Biochemist: The target is an Enterococcus HTH cro/C1-type domain-containing protein, possibly just one domain: MLVINLNRLKAERIANDMSEADLAEKLGISASIIYKYENGSRRISVDTFCKIADVLGFDESNINIFFTTKRD

The starting minibinder has 89 residues: MIEEIERLIRSGDDESARRALERIARLVESAGALSPEHRAILEALVSGYIGPRADNRRILLSIARYVDKVDIDPGVREEILRIIREELQ

Co-folded model of the target and the binder:
Amino acid sequence: MLVINLNRLKAERIANDMSEADLAEKLGISASIIYKYENGSRRISVDTFCKIADVLGFDESNINIFFTTKRD
Amino acid sequence: MIEEIERLIRSGDDESARRALERIARLVESAGALSPEHRAILEALVSGYIGPRADNRRILLSIARYVDKVDIDPGVREEILRIIREELQ
């Protein structure tokens, strides 16, 4: 099944030369929330995920990169 | 220099990028010098290549940028960059 690849999310943030605080500022939330998203302790709403993807330079044509196939 | 690697990836074709990703996946499986965090992220990055061929170059670019930015074992970083040069030249 497809799942959101949280390690991909973290890697893409880093590839964009952004700290957790940098991304948090763009979203208007605290850096601790970004940390919780990235370690899986806090669920990401669809609305928030869309904002994150947009900030990182992704759109409808390439957003599938944030999903992976979970092995059984 | 990361700019050279980025240029190679952007100018390459999707099949060359896919071959590079397959080799990097094998490297990540066997590398003993990766921290658990770095291994988990690299495994995630390489496992994301599914579907249309256009995604493979984007995935490879993300891997290259990631290993350039983080404090990862230099041997692993250099082997990843070597794989990219070999497949994308």

Where do they meet?

Structural biologist: Binder helix 3 lies against target N7, R8, K10 and A11, while helix 4 reaches E12, I14, A15, D17, G57, F58 and I65. All structures and effects here are predicted, with no binding measured.

Biochemist: The first mutant has E37→K in helix 3, S47→H in a loop and Y66→F in helix 4. What happens?

Structural biologist: E37 forms a salt bridge with target K10, S47 grazes N5, and Y66 rests on I14. Predicted affinity decreases, and no reliable pose emerges. Lysine facing K10 may be repelled, but the three effects cannot be separated.

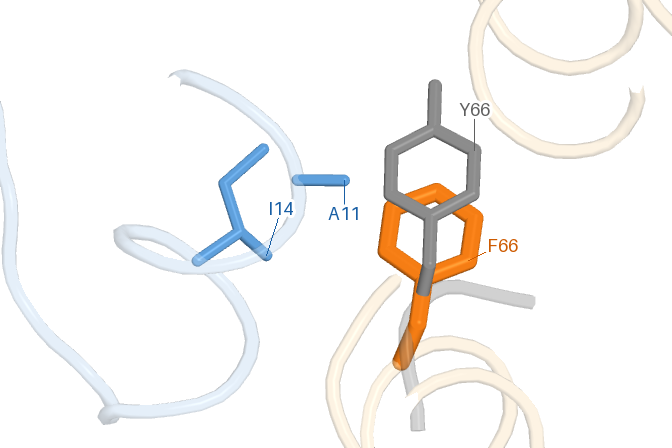
Y66→F near target A11 and I14, with the old side chain gray, the new one orange and target residues blue. In every panel, a dashed line is a polar contact in that particular model; a bond that most other predictions lack is treated as absent in the text.

Biochemist: And E37→A with L45→V, both in helix 3?

Structural biologist: E37 pairs with target K10; L45 touches R8 and A11, its backbone hydrogen-bonding to R8. Computed binding goes down sharply, leaving the placement uncertain. Losing the charge and shortening the leucine could both matter.

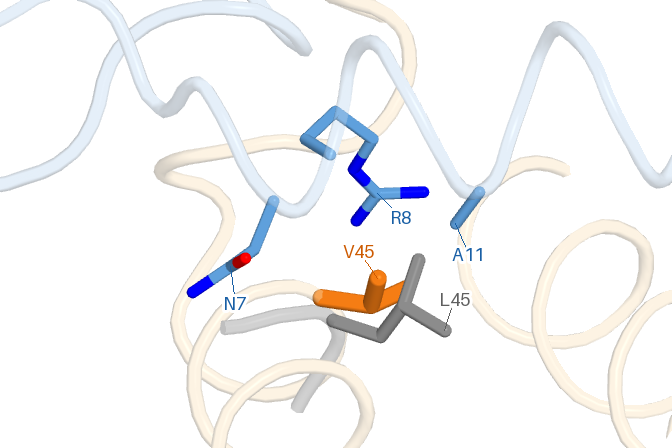
L45→V, overlaid on the earlier pose, near target N7, R8 and A11.

Biochemist: What about D55→N?

Structural biologist: This loop aspartate has no lasting target contact. The replacement is favored by the calculation and becomes the running best. N55 packs against target N62 and I65 and hydrogen-bonds to N64, suggesting that a neutral residue settles here more easily than a carboxylate.

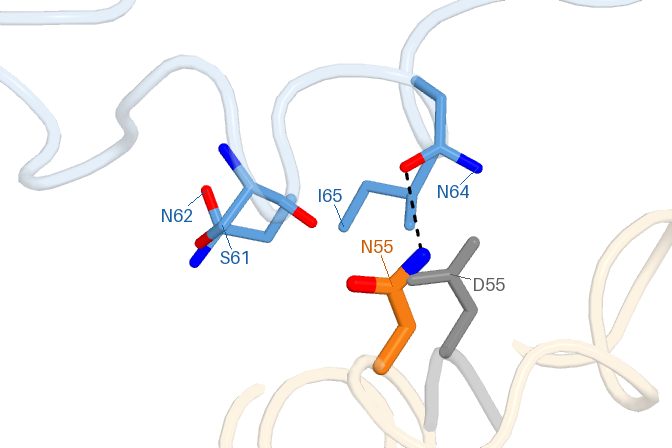
D55→N near target S61, N62, N64 and I65.

Biochemist: On that background, A33→S, N55→L and K69→H?

Structural biologist: Loop residue A33 has no steady partner, N55 has those new contacts, and K69 in helix 4 forms a salt bridge with target D17. Predicted affinity increases, so all three stay. S33 remains unengaged, while L55 and H69 keep their packing without the polar bonds. Binder Y49 and I50 gain contacts as R58 and Y66 lose some. Better loop packing may outweigh the losses, though no single replacement can be credited.

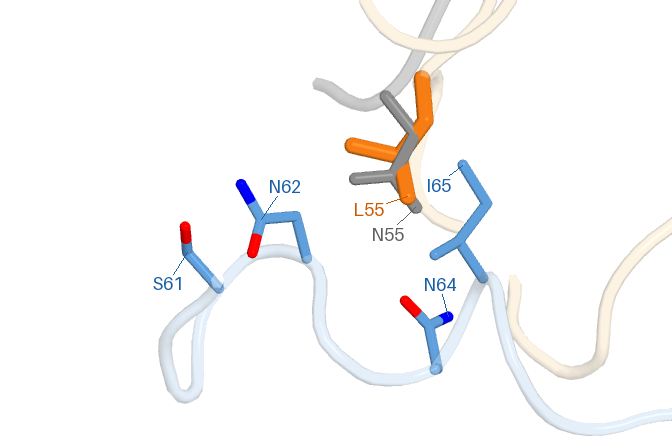
N55→L near target N62, N64 and I65.

Biochemist: How does G51→D fare?

Structural biologist: This loop glycine only brushes target N64. The mutant is strongly disfavored by the calculation and has no dependable pose. Perhaps the loop needs glycine's flexibility or small size.

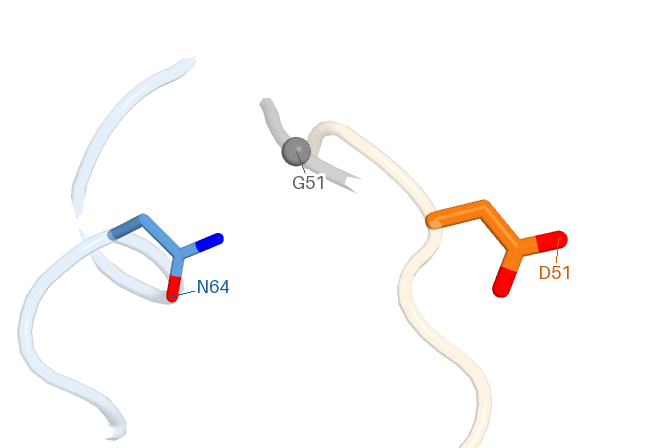
G51→D, overlaid on the earlier pose, near target N64.

Biochemist: And L45→K?

Structural biologist: L45 sits on target A11, with its backbone bonded to R8. Lysine is expected to reduce affinity greatly. The binder cannot be placed with confidence, plausibly because a positive charge near R8 displaces nonpolar packing.

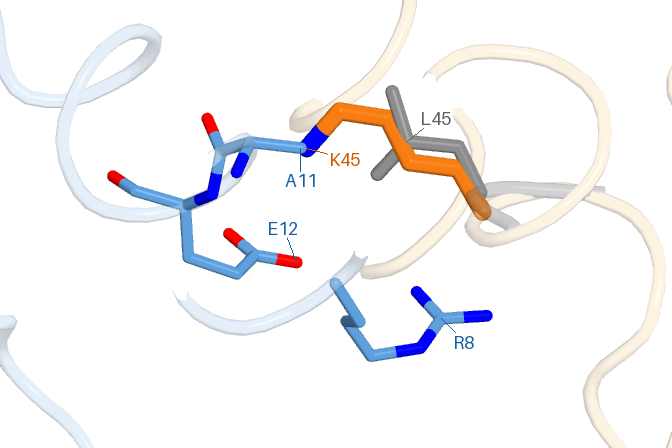
L45→K, overlaid on the earlier pose, near target R8, A11 and E12.

Biochemist: What of I41→L with Y66→F?

Structural biologist: I41, in helix 3, contacts target N7, K10 and A11; Y66 contacts I14. Computed binding goes up, giving a new running best. L41 keeps the same partners, and F66 spreads over A11, I14 and A15. Binder A44 and L45 gain packing on R8 and E12, although Y49 and I50 lose some. Together, the replacements probably fit this largely nonpolar patch better.

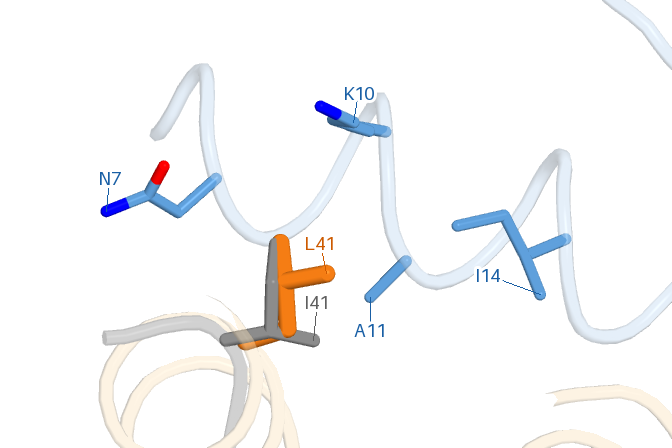
I41→L near target N7, K10, A11 and I14.

Biochemist: And S62→Y, in helix 4?

Structural biologist: S62 hydrogen-bonds to target E12. Predicted affinity decreases steeply, with no trustworthy pose. The ring is probably too bulky for the space serine occupies.

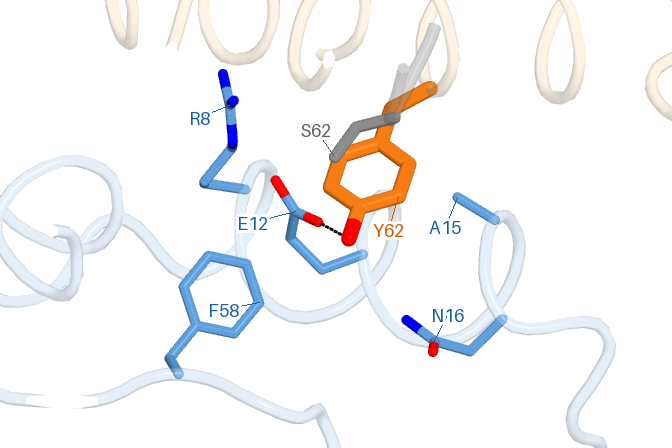
S62→Y near target R8, E12, A15 and F58.

Biochemist: What happens with L45→I and R58→E?

Structural biologist: L45 touches target R8, A11 and E12, while R58, in helix 4, lies against F58. The calculation heavily disfavors the pair. I45 keeps the backbone bond to R8 but leaves E12, and binder E58 trades F58 for N62. Either the altered branching or the reversed charge could be responsible.

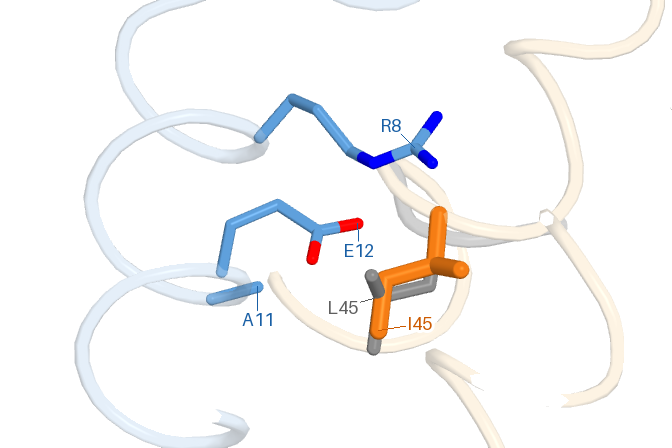
L45→I near target R8, A11 and E12.

Biochemist: And A54→K?

Structural biologist: A54, in the loop, makes no persistent target contact. Lysine is expected to enhance affinity and is carried forward. It has no steady partner either, but binder Y49 regains target I65, and I50 regains L2 and adds a backbone hydrogen bond to N64. The effect seems indirect, and the contacts do not reveal its cause.

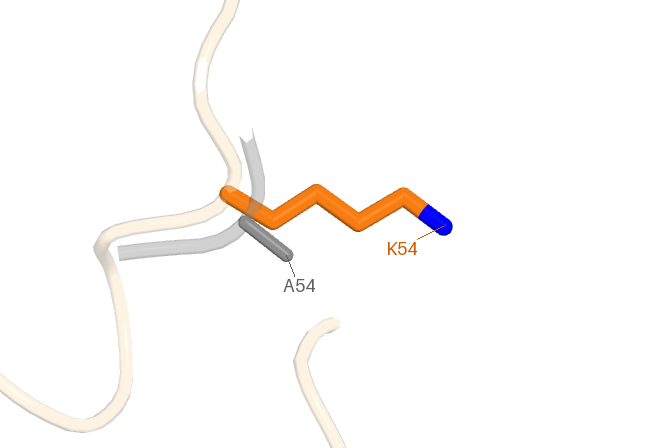
A54→K, with no target residue close enough to draw.

Biochemist: What about restoring starting residues with L41→I, F66→Y and H69→K?

Structural biologist: L41 touches target N7, K10 and A11, F66 touches A11 and I14, and H69 touches A15 and D17. Computed binding goes down a long way. K69 recovers the D17 salt bridge but leaves A15, I41 loses N7, and binder A44 and L45 lose packing. Fit across the helices apparently outweighs that charge pair.

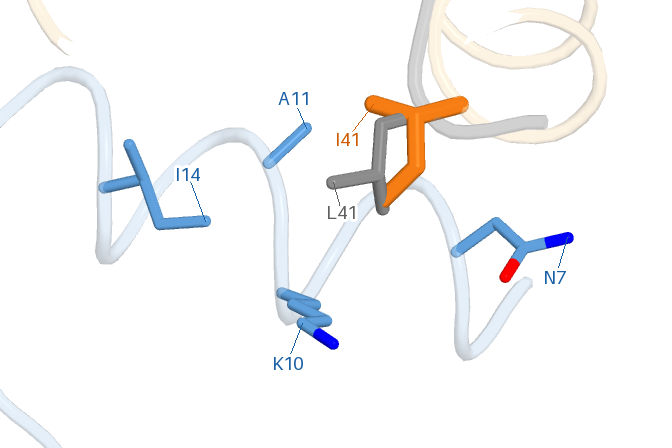
L41→I near target N7, K10, A11 and I14.

Biochemist: How about A44→S, in helix 3?

Structural biologist: A44 nestles against target N7 and R8, its backbone bonded to R8. Predicted affinity decreases. Serine preserves those contacts, but binder S47, Y49 and I50 each lose one, so the added hydroxyl may nudge the adjoining loop away.

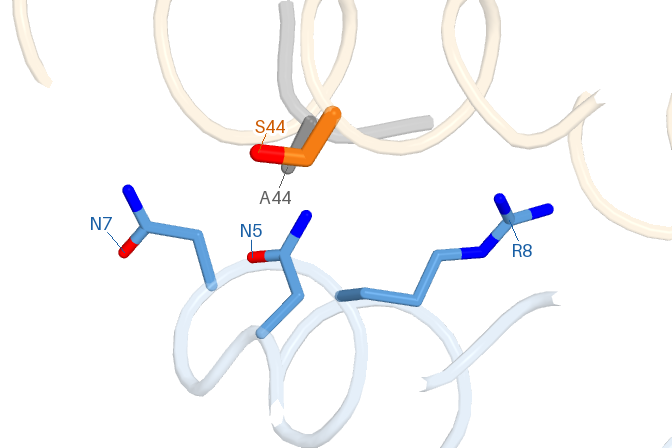
A44→S near target N5, N7 and R8.

Biochemist: And A44→E with I50→F?

Structural biologist: A44 has the contacts just described. I50 packs against target L2, F67 and T68, with backbone hydrogen bonds to N64 and F67. This mutant is expected to reduce affinity substantially. E44 adds a hydrogen bond to N5, but F50 has no stable contact, and binder E37 loses its salt bridge. Losing the loop's anchor probably outweighs the scattered gains, though either larger residue could cause it.

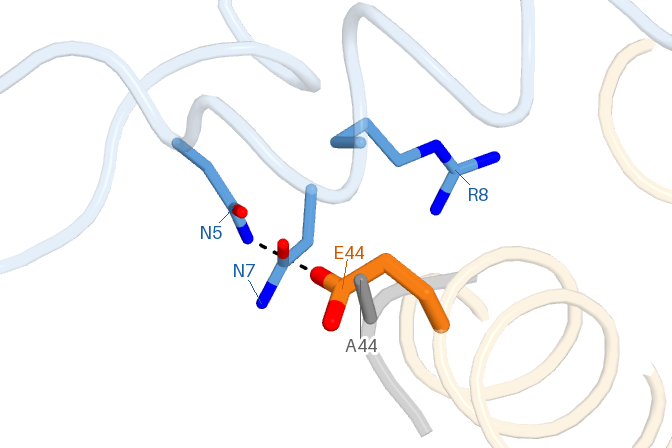
A44→E near target N5, N7 and R8.

Biochemist: What does R58→N do?

Structural biologist: R58 leans on target F58. Computed binding goes down markedly. Asparagine only skims N62, and binder Y49 and I50 lose contacts. It likely lacks the nonpolar reach to meet the aromatic ring.

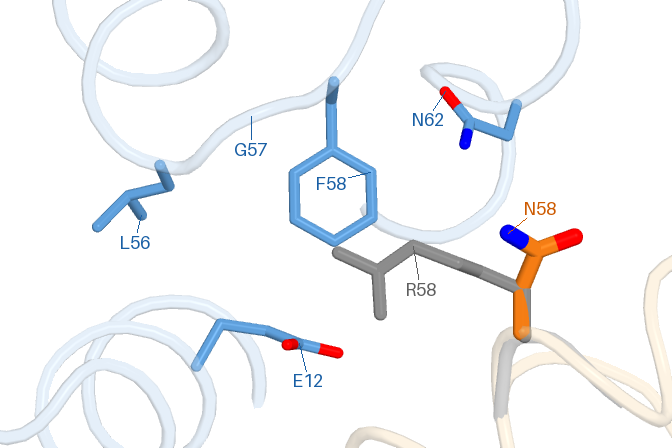
R58→N near target G57, F58 and N62.

Biochemist: And L41→Y?

Structural biologist: L41 fits against target N7, K10 and A11. Tyrosine is strongly disfavored by the calculation. It keeps those partners and hydrogen-bonds to K10, but binder E37 loses its bridge to that lysine, and S47 and Y49 lose contacts. The ring may crowd the interface.

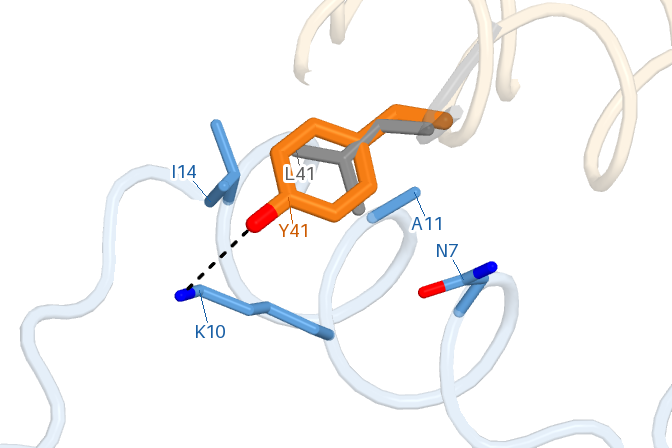
L41→Y near target N7, K10, A11 and I14.

Biochemist: What about R58→L with I59→L?

Structural biologist: These helix 4 neighbors touch target F58 and I65, respectively. Predicted affinity is essentially unchanged, and the running best stands. Both contacts survive, and L58 also reaches N62, suggesting that packing matters more than positive charge at binder position 58.

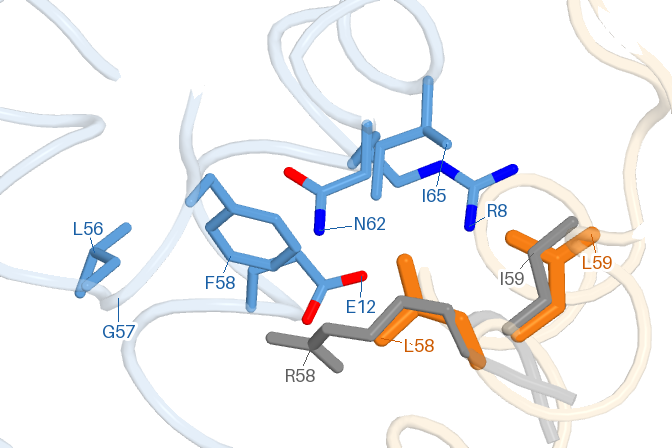
R58→L and I59→L near target F58, N62 and I65.

Biochemist: And G51→L with R58→Q?

Structural biologist: G51 grazes target N64, and R58 rests on F58. Predicted affinity decreases greatly. L51 reaches target I65 and Q58 retains F58, yet binder Y49 and I50 lose contacts. A side chain at 51 may distort the loop, consistent with the aspartate mutant, though glutamine may contribute.

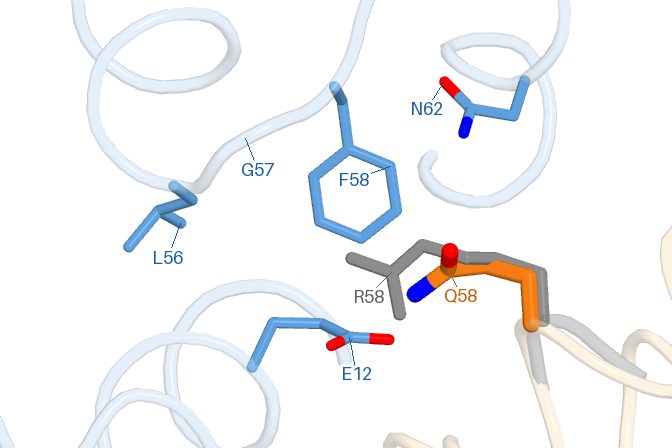
R58→Q near target G57, F58 and N62.

Biochemist: How does R65→I fare?

Structural biologist: R65, in helix 4, packs against target A15. Computed binding goes down steeply. Isoleucine keeps that contact, and binder R58 gains a hydrogen bond to the G57 backbone, but S47 and I50 lose contacts. The local packing does not explain the drop.

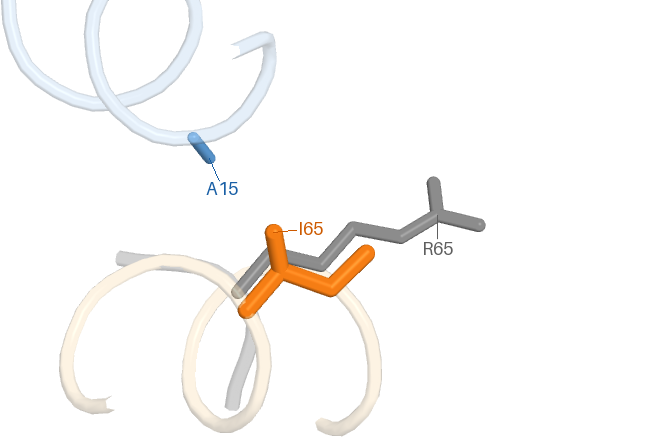
R65→I near target A15.

Biochemist: Which design comes out best overall?

Structural biologist: The one carrying A33→S, I41→L, A54→K, D55→L, Y66→F and K69→H. Its modelled interface is confident, and its predicted affinity is far above the starting design's. Its sequence is: MIEEIERLIRSGDDESARRALERIARLVESAGSLSPEHRALLEALVSGYIGPRKLNRRILLSIARFVDHVDIDPGVREEILRIIREELQ

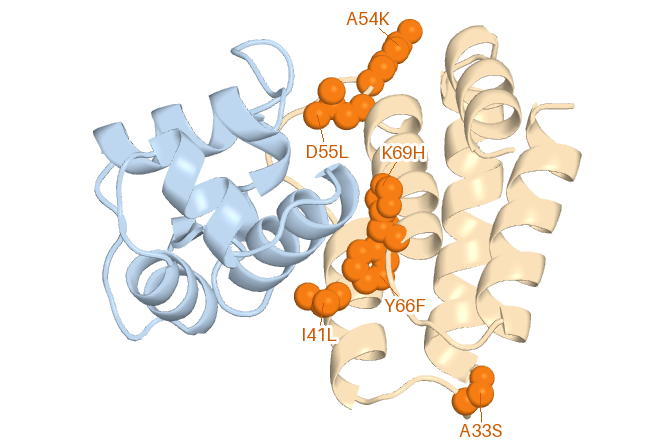
The final complex, with the target pale blue, the binder pale orange and side chains differing from the start as orange spheres.

Biochemist: So what does this target want from a binder?

Structural biologist: The predictions favor closely fitted nonpolar residues along the target helix from N7 to A15: leucines at binder positions 41 and 45, alanine at 44, and phenylalanine at 66, whose gain comes jointly with L41. Around them, binder E37 pairs with target K10, a small S62 bonds to E12, and R65 and H69 cover A15 and D17.

They also favor a seated binder loop, with S47 bonded to target N5 and R8, Y49 on I65, and I50 against L2, F67 and T68, supported by glycine at 51, lysine at 54 and an uncharged residue at 55. Binder positions 58 and 59 suit side chains that can pack against target F58 and I65.

They disfavor tyrosine at binder positions 41 or 62, serine at 44, lysine at 45, aspartate at 51, asparagine at 58 and isoleucine at 65. In these models, an extra hydrogen bond or salt bridge is a poor trade when it disturbs the surrounding fit.